Swapping side chains on a minibinder for a Caldivirga BsuPI domain protein

The target, from Caldivirga, is an intracellular proteinase inhibitor BsuPI domain-containing protein, or possibly one domain of it: MGKCIVQVDRRKFKLGEVVYIMLTNISDRALYIGSWQVLDSSSGVVFTMEPPQVLIPPSSSIMVTWFQVNNEGAQVKSGKYEIVWKPRDEDGNEYSCSTQIEVT

The starting design is a 91-residue minibinder: SKLSPEETKKLLKKLIEEFYEKIEKSGKEDKIVDEKAKELLKKMPDVIKSANEIQNYVLETPDPEKRKRFFKVGEKLIKKLLKLNPEKKAQ

Backbone model:
């Protein structure tokens, strides 16, 4: 259901591999790209990135990286993770887009 | 530690700005990355805050070609910081 798409370079990663994450604005409105998070299915939020002050127009994309570390800088465990991004339009409406990966 | 959280954030932003200014002026990326990683580890003990600021600087770069180059160089810097991070032995 589409205001944004979160894409990753692959579905499965070895421990320590860089995860490349792309956000695409597929709406007809400009979006502040917002924060993104990595969630562990069993323990909740593992990593949170503070949002930059960046507005992307329709059809535009940006890319970030996750280095498989938690907010303390420690390597995460093997498991399933969800990458969630919450962009916001200029009227303040928040959207949520996500994708899943596995770290082995 | 010695600096307030606000003073720490200002210093970090300055260090990252200096890094990218050097990258823009030089073709010796690997040397600049190595030197900045050592400086950040010395002056900024929170590697995750450093990684966040590096990535946000890239995202906030308006020129697309410059942003693409800065993304690649920023990835090298963050990888070096994580590799050399003294907290790594907690794993």
């Amino acid at each position: 259901m589409g205001k944004c798409i979160v894409q990753v370079d692959r579905r499965k990663f070895k421990l320590g591999e860089v995860v490349y994450i792309m956000l695409t604005n597929i709406s007809d409105r400009a979006l502040y790209i917002g924060s993104w998070q990595v969630l562990d299915s069993s323990s909740g939020v593992v990593f949170t990135m503070e949002p930059p002050q960046v507005l992307i127009p329709p059809s535009s994309s940006i890319m970030v990286t996750w280095f498989q570390v938690n907010n303390e800088g420690a390597q995460v465990k093997s498991g399933k993770y969800e990458i969630v991004w919450k962009p916001r339009d200029e009227d303040g409406n928040e959207y949520s887009c996500s994708t899943q990966i596995e770290v082995t | 530690s010695k600096l307030s959280p606000e003073e720490t954030k200002k210093l970090l932003k300055k260090l990252i700005e200096e890094f990218y200014e050097k990258i823009e002026k030089s073709g010796k990326e690997d040397k600049i990355v190595d030197e900045k990683a050592k400086e950040l580890l010395k002056k900024m003990p929170d590697v995750i805050k450093s990684a966040n600021e590096i990535q946000n600087y890239v995202l906030e770069t308006p020129d697309p070609e410059k942003r693409k180059r800065f993304f690649k160089v920023g990835e090298k810097l963050i990888k070096k910081l994580l590799k050399l991070n003294p907290e790594k032995k907690a794993q």

The site spans target strands and loops, including Tyr20, the stretch from Phe47 to Val54 and much of that from Ile62 to Gly73. The binder meets it mainly with helices 3 and 4. All structures and changes in binding described here come from computation, not from laboratory measurement. Each candidate is built on the current lead, the best design so far, and its swaps are kept only if it outranks that lead.

Problem: What does I78L, a swap between isomers in binder helix 4, do?

Solution: The modelled interaction gets weaker. Ile78 rests against the target's Phe67, and with leucine the complex has no reliable predicted arrangement. Both residues are hydrophobic, so the position of the side chain's branch may matter.

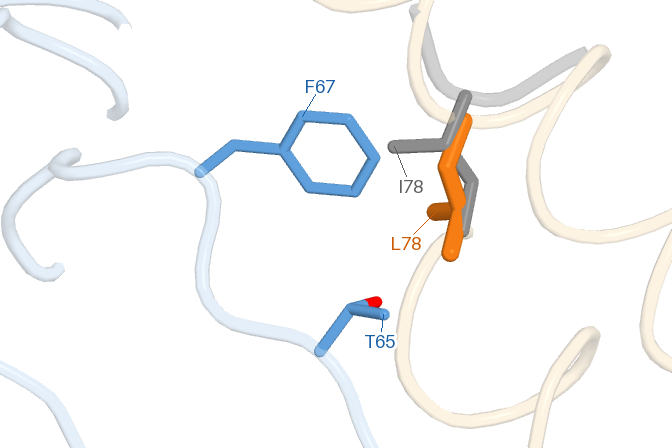
I78L beside target Thr65 and Phe67, with the old side chain gray, the new one orange and the target's residues blue. The close-ups each come from a single predicted structure, whose polar contacts are dashed; a bond that most other predictions lack is treated as absent in the text.

Problem: How does Q55Y/L59K/E60T, all in helix 3, fare?

Solution: This candidate is a poorer predicted binder, and its placement is uncertain. In the lead, Gln55 and Glu60 hydrogen-bond to the target backbone at Thr65 and Gln53 respectively, while Leu59 covers target Pro52, Ile62 and Val64. A charged lysine may suit that greasy patch badly, though any of the swaps could be responsible.

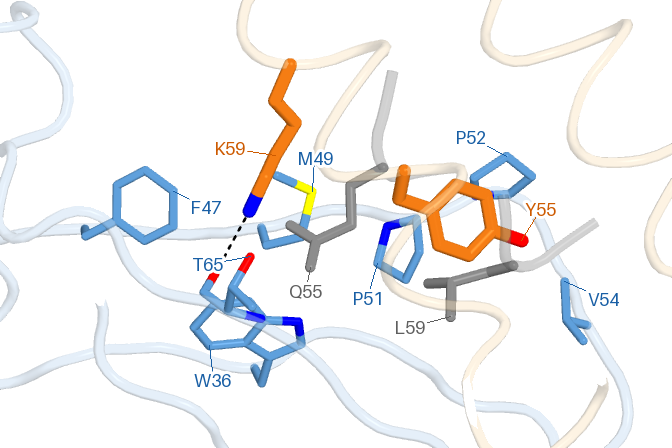
Q55Y/L59K among target residues including Met49, Pro52, Val54 and Thr65.

Problem: What follows from N52Y/N56T/N85E, which replaces two helix 3 asparagines and one in a loop?

Solution: Predicted affinity is lower. Asn52 and Asn56 both hydrogen-bond to the backbone of target Glu50, whereas Asn85 has no lasting partner. Losing those two amides is a plausible cost, but the new contacts cannot be read with confidence.

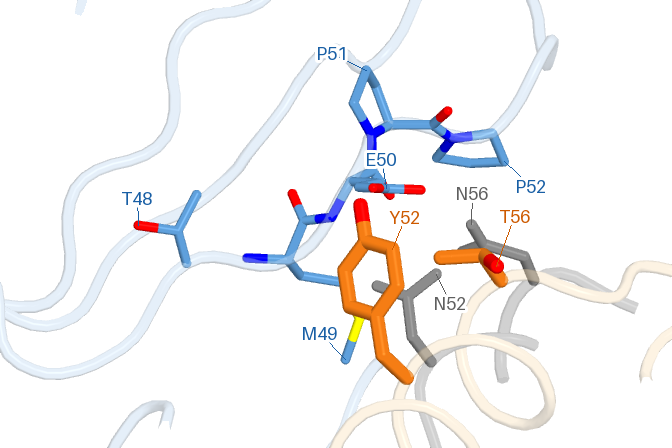
N52Y/N56T laid onto the lead's pose, near target Met49, Glu50 and Pro52.

Problem: Does I48P/N52Q/E75D, spread over helices 3 and 4, help or hurt?

Solution: It is predicted to be deleterious, and no dependable pose emerges. In the lead, Ile48 touches target Phe47 and Gly73, Asn52 lies against target Met49, and Glu75 hydrogen-bonds to target Tyr20. Proline can distort a helix, and the other swaps change the reach of polar groups, so several causes are possible.

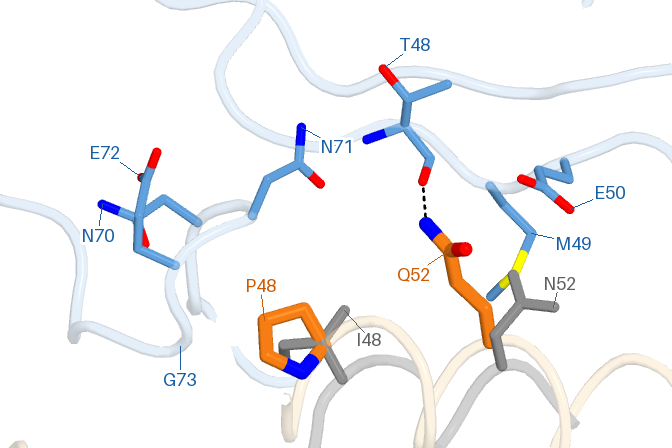
I48P/N52Q with target Thr48 to Glu50 and Asn70 to Gly73.

Problem: What about K9E/D34E/M44L, in helix 1, helix 2 and a loop?

Solution: The modelled interaction weakens, leaving the binder's position unclear. Of the three original residues, only Lys9 steadily contacts the target, through a salt bridge to its Glu50. Reversing the charge could turn attraction into repulsion, although this candidate does not isolate that effect.

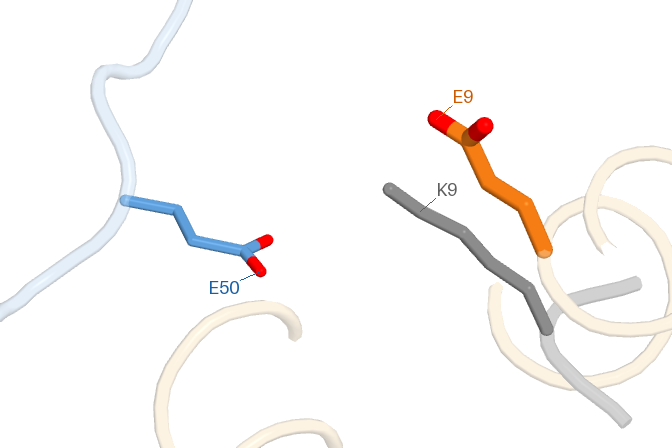
K9E next to target Glu50.

Problem: How does an aromatic ring in helix 4, E75Y, change things?

Solution: The result is a poorer predicted binder. Glu75 hydrogen-bonds to target Tyr20 and lies against both that ring and target Phe67. The tyrosine version cannot be placed reliably, perhaps because a bulky ring cannot reproduce the carboxylate's bonding geometry.

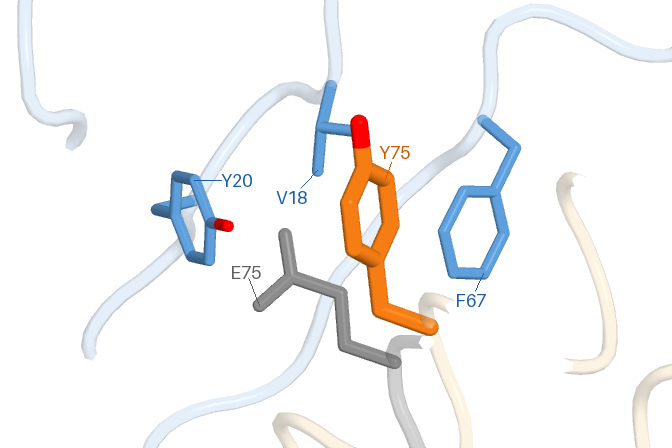
E75Y with target Val18, Tyr20 and Phe67.

Problem: And an aromatic ring in helix 3, E60F?

Solution: Predicted affinity falls. Glu60 touches target Pro52 and hydrogen-bonds to the backbone of target Gln53. A phenylalanine side chain cannot make that bond, which may be why no convincing complex forms in the model.

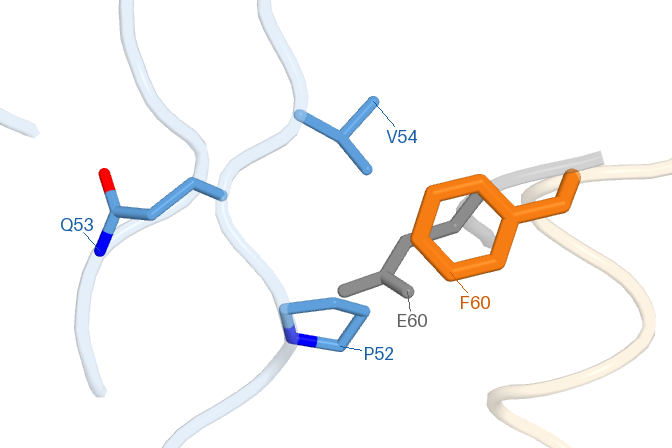
E60F with target Pro52, Gln53 and Val54.

Problem: What happens when K79V shortens a helix 4 side chain and removes its charge?

Solution: The modelled interaction gets stronger, and this candidate becomes the current lead. Valine rests on target Phe67, as lysine did. Elsewhere, Leu59 loses touch with target Ile62, and Phe71 with target Val64. These contacts do not explain the gain.

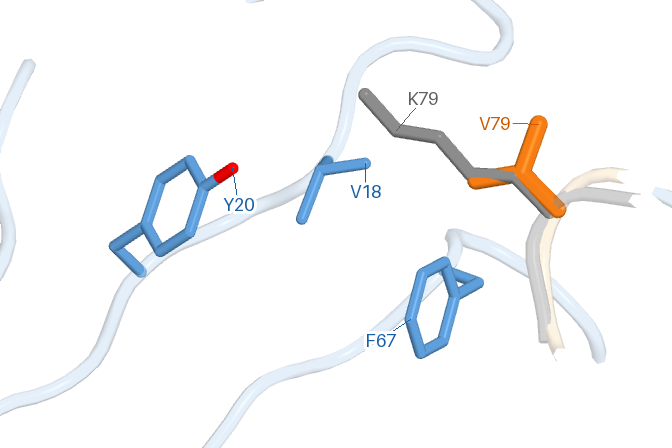
K79V near target Val18, Tyr20 and Phe67.

Problem: With Val79 in place, how does E60H/E75R/A90S, in helix 3, helix 4 and the tail, compare?

Solution: It is a far poorer predicted binder, with no trustworthy pose. The swaps remove the carboxylates that bond to the target's Gln53 backbone and to its Tyr20. Those losses seem likelier causes than the change at Ala90, which has no regular target contact.

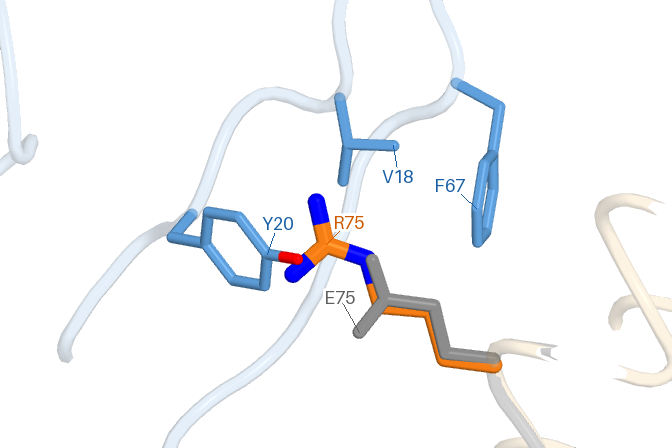
E75R laid onto the lead's pose, beside target Val18, Tyr20 and Phe67.

Problem: What comes of V33I/N56H/V79K, which alters helices 2 and 3 and returns lysine to position 79?

Solution: Predicted affinity is much higher, and all three swaps pass into the current lead. His56 keeps asparagine's hydrogen bond to the target's Glu50 backbone and its contact with target Pro52, and now also lies against Glu50. Ile33, like valine, has no steady target partner, and Lys79 still meets target Phe67. Ile48 picks up target Phe47 and Phe71 regains target Val64, which Gln55 lets go. The histidine ring plausibly adds packing while preserving the bond, but its share cannot be separated from the others.

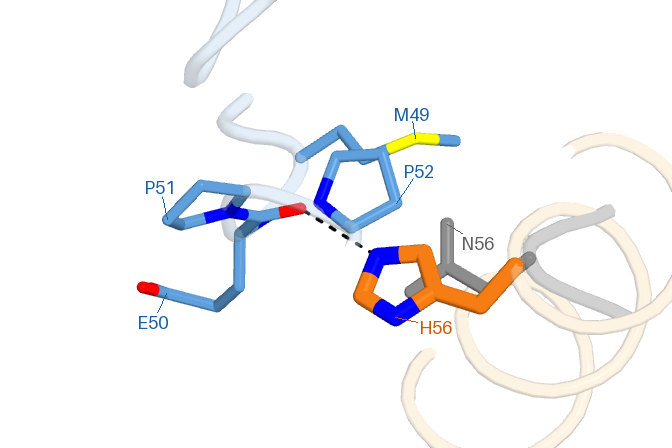
N56H with target Met49, Glu50, Pro51 and Pro52.

Problem: How does this lead respond to H56Y/F71V/E75N, in helices 3 and 4?

Solution: The modelled interaction gets much weaker, and its geometry is uncertain. Phe71 normally spans target Tyr20, Met63, Val64 and Thr65, a surface valine is probably too small to cover. The hydrogen bonds made by the binder's His56 and Glu75 are also at risk.

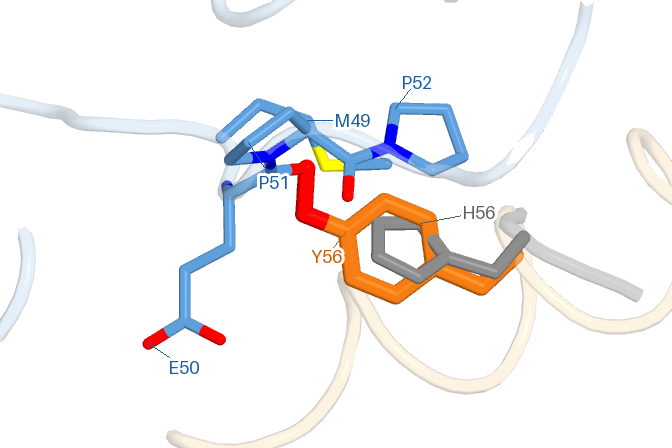
H56Y beside target Met49 through Pro52.

Problem: What is the effect of I48T/E60R/L82K, in the same two helices?

Solution: It is predicted to be strongly deleterious. Thr48 keeps isoleucine's contacts with target Phe47 and Asn71, and bonds to the target backbone at Asn70 and Gly73. Where Leu82 nestled against target Phe67 and Val69, lysine keeps Val69 and hydrogen-bonds to the target's Phe67 backbone and Gln75. Arg60 loses the bond to target Gln53 and only grazes target Val54. The new hydrogen bonds apparently cannot make up for replacing the glutamate and two hydrophobic side chains.

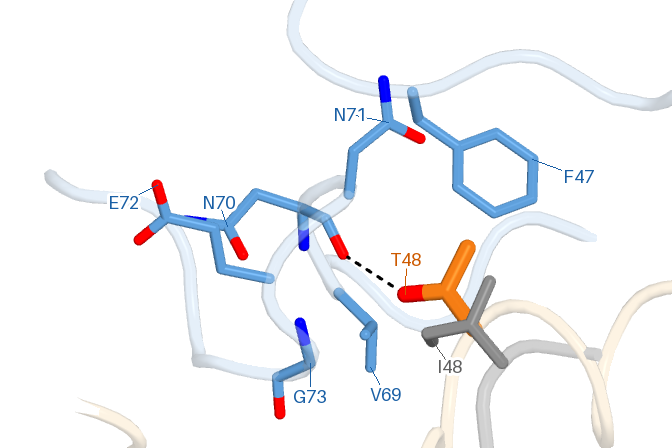
I48T with target Phe47 and Val69 through Gly73.

Problem: What does the helix 1 charge reversal K9E do by itself?

Solution: Predicted affinity drops sharply. In this lead, neither lysine nor glutamate at position 9 holds a steady target contact, yet Ile48 loses target Phe47 and Phe71 loses target Val64. Longer-range repulsion from target Glu50 is possible, but direct contacts offer no explanation.

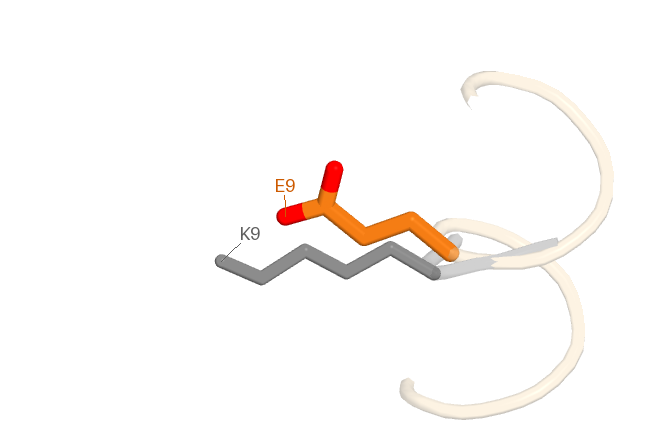
K9E, with no target residue near enough to draw.

Problem: Does the loop swap M44F make a difference?

Solution: It gives a poorer predicted binder. Neither methionine nor phenylalanine consistently reaches the target, so the contacts leave this unexplained. The rigid ring might disturb the binder's own packing.

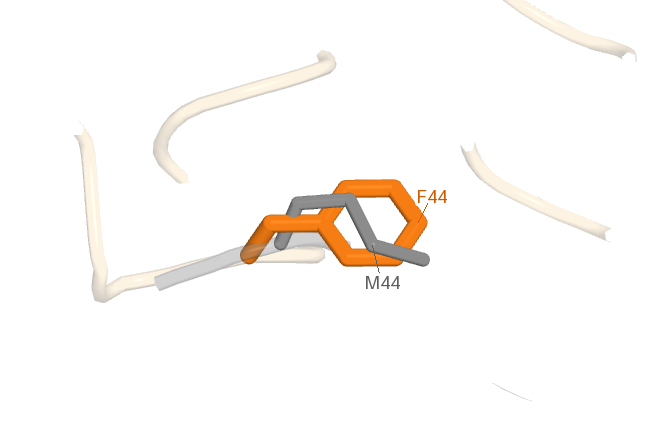
M44F, with no target residue within drawing range.

Problem: Where does N52E/Q55M/E75H, in helices 3 and 4, leave the design?

Solution: The modelled interaction is much weaker, with no settled pose. Asn52 only brushes the target in this lead, but Gln55 hydrogen-bonds to both the backbone and side chain of target Thr65. Methionine cannot replace those bonds, and histidine may not reproduce Glu75's bond to target Tyr20.

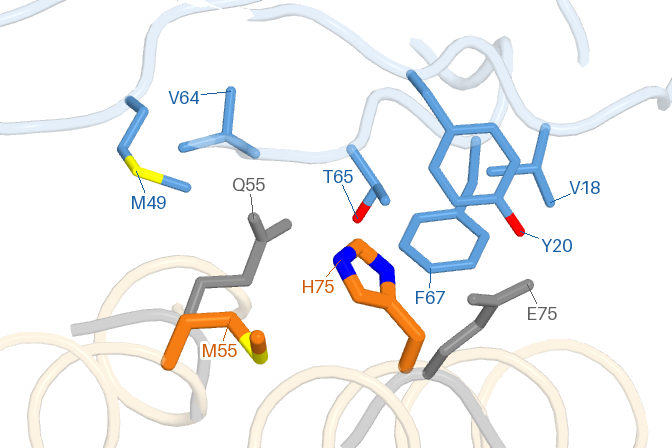
Q55M/E75H laid onto the lead's pose, near target Tyr20, Met49, Thr65 and Phe67.

Problem: How does Q55N/E60L/L82R, again in helices 3 and 4, turn out?

Solution: Predicted affinity is far lower, and the new contacts are uncertain. Asparagine may fall short of target Thr65, leucine's side chain cannot bond to target Gln53, and arginine brings charge to the position facing target Phe67 and Val69. Any of these could contribute.

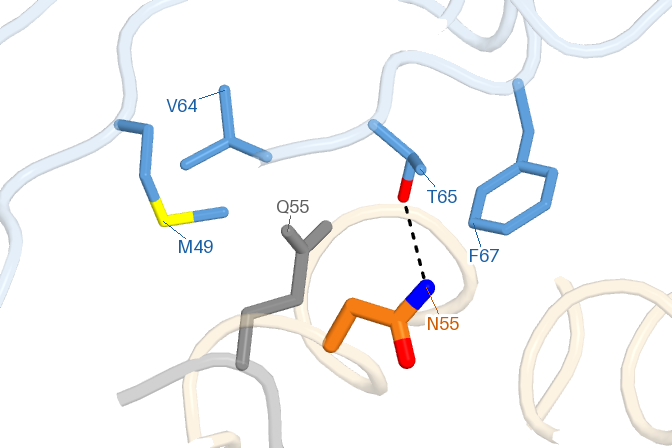
Q55N with target Met49, Val64, Thr65 and Phe67.

Problem: What does K79I, a branched hydrophobic residue in helix 4, do to this lead?

Solution: The swap is predicted to be strongly deleterious. Isoleucine meets target Phe67 just as lysine does, while Phe71 loses target Val64. That contact also vanished with the favorable K79V, so it cannot by itself explain the result. Both the side chain and the surrounding design differ between the two cases.

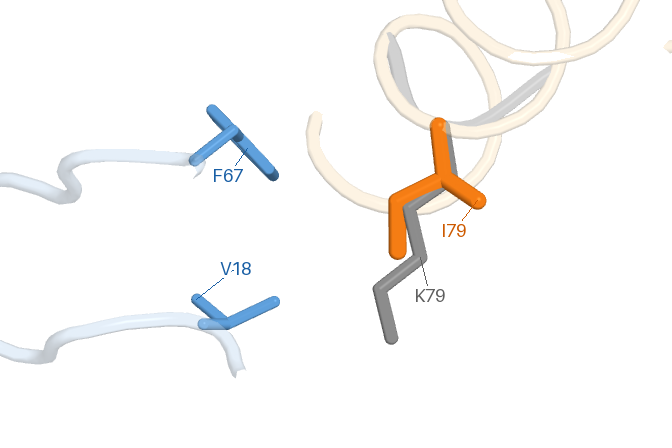
K79I beside target Val18 and Phe67.

Problem: How does the single helix 3 swap Q55R fare?

Solution: This is a much poorer predicted binder, and it cannot be positioned with confidence. Gln55 lies against target Met49 while bonding to target Thr65. Its amide can both donate and accept hydrogen bonds, a role that the longer, charged, donor-only arginine probably cannot fill.

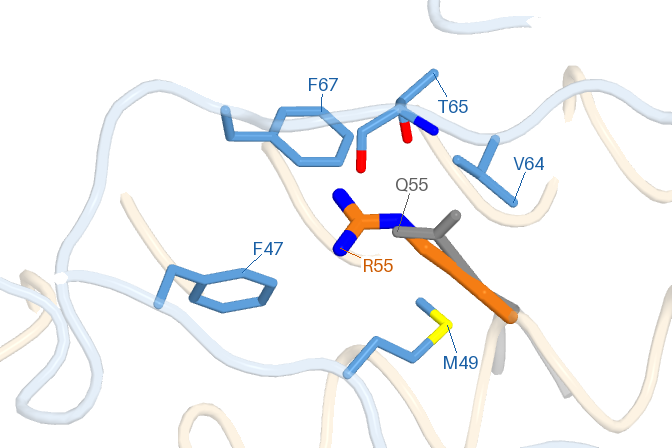
Q55R laid onto the lead's pose, among target Phe47, Met49, Val64, Thr65 and Phe67.

Problem: What results from H56Y/E60T/R69K, two swaps in helix 3 and one in helix 4?

Solution: The modelled interaction weakens greatly. Tyr56 touches target Met49 and Pro52 but lacks histidine's bond to the target's Glu50 backbone. Thr60 merely skims target Pro52 and Val54, without glutamate's bond to target Gln53. Position 69 has no steady target contact either way, so the missing hydrogen bonds are the likeliest cause.

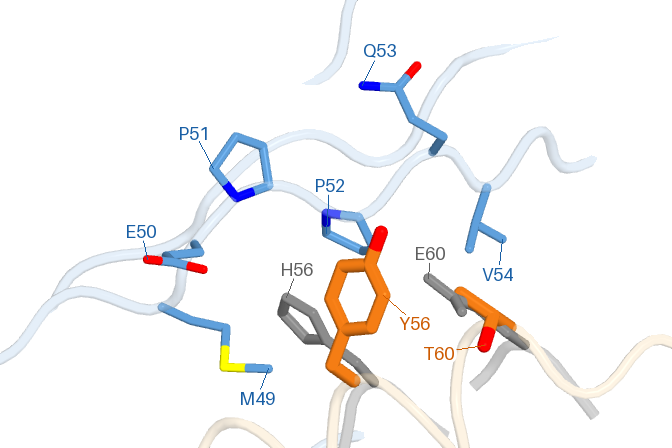
H56Y/E60T along target Met49 through Val54.

The best design overall is the start plus V33I/N56H, a far better predicted binder with a confidently modelled interface: SKLSPEETKKLLKKLIEEFYEKIEKSGKEDKIIDEKAKELLKKMPDVIKSANEIQHYVLETPDPEKRKRFFKVGEKLIKKLLKLNPEKKAQ

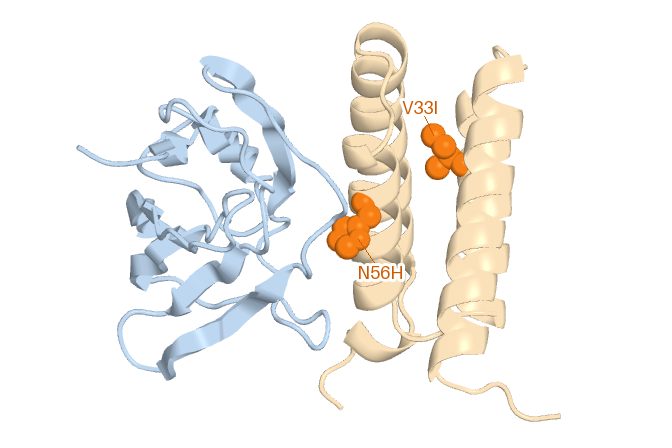
The whole final complex, with the target pale blue, the binder pale orange and the V33I/N56H side chains as orange spheres.

Along binder helix 3, the predictions favor polar side chains that reach the target's backbone: glutamine at 55 for target Thr65, histidine at 56 for target Glu50, and glutamate at 60 for target Gln53. His56 arrives together with Ile33, so the two are best kept as a pair. Hydrophobic residues accompany these bonds, with Ile48 on target Phe47, Asn71 and Gly73, and Leu59 on target Pro52 and Val64.

Along helix 4, they favor a broad aromatic ring at 71, glutamate at 75 to bond with target Tyr20, and Ile78, Lys79 and Leu82 gathered around target Phe67. Shape seems to matter here, since even leucine at 78 lowers predicted affinity. Position 79 calls for care, as valine is predicted to help the starting design while isoleucine harms the final one.

The predictions argue against arginine at binder position 55, aromatic replacements for Glu60 or Glu75, and combinations that trade hydrophobic packing for polar or charged groups. They also disfavor glutamate at 9 and phenylalanine at 44, although neither position steadily touches the target in the final design.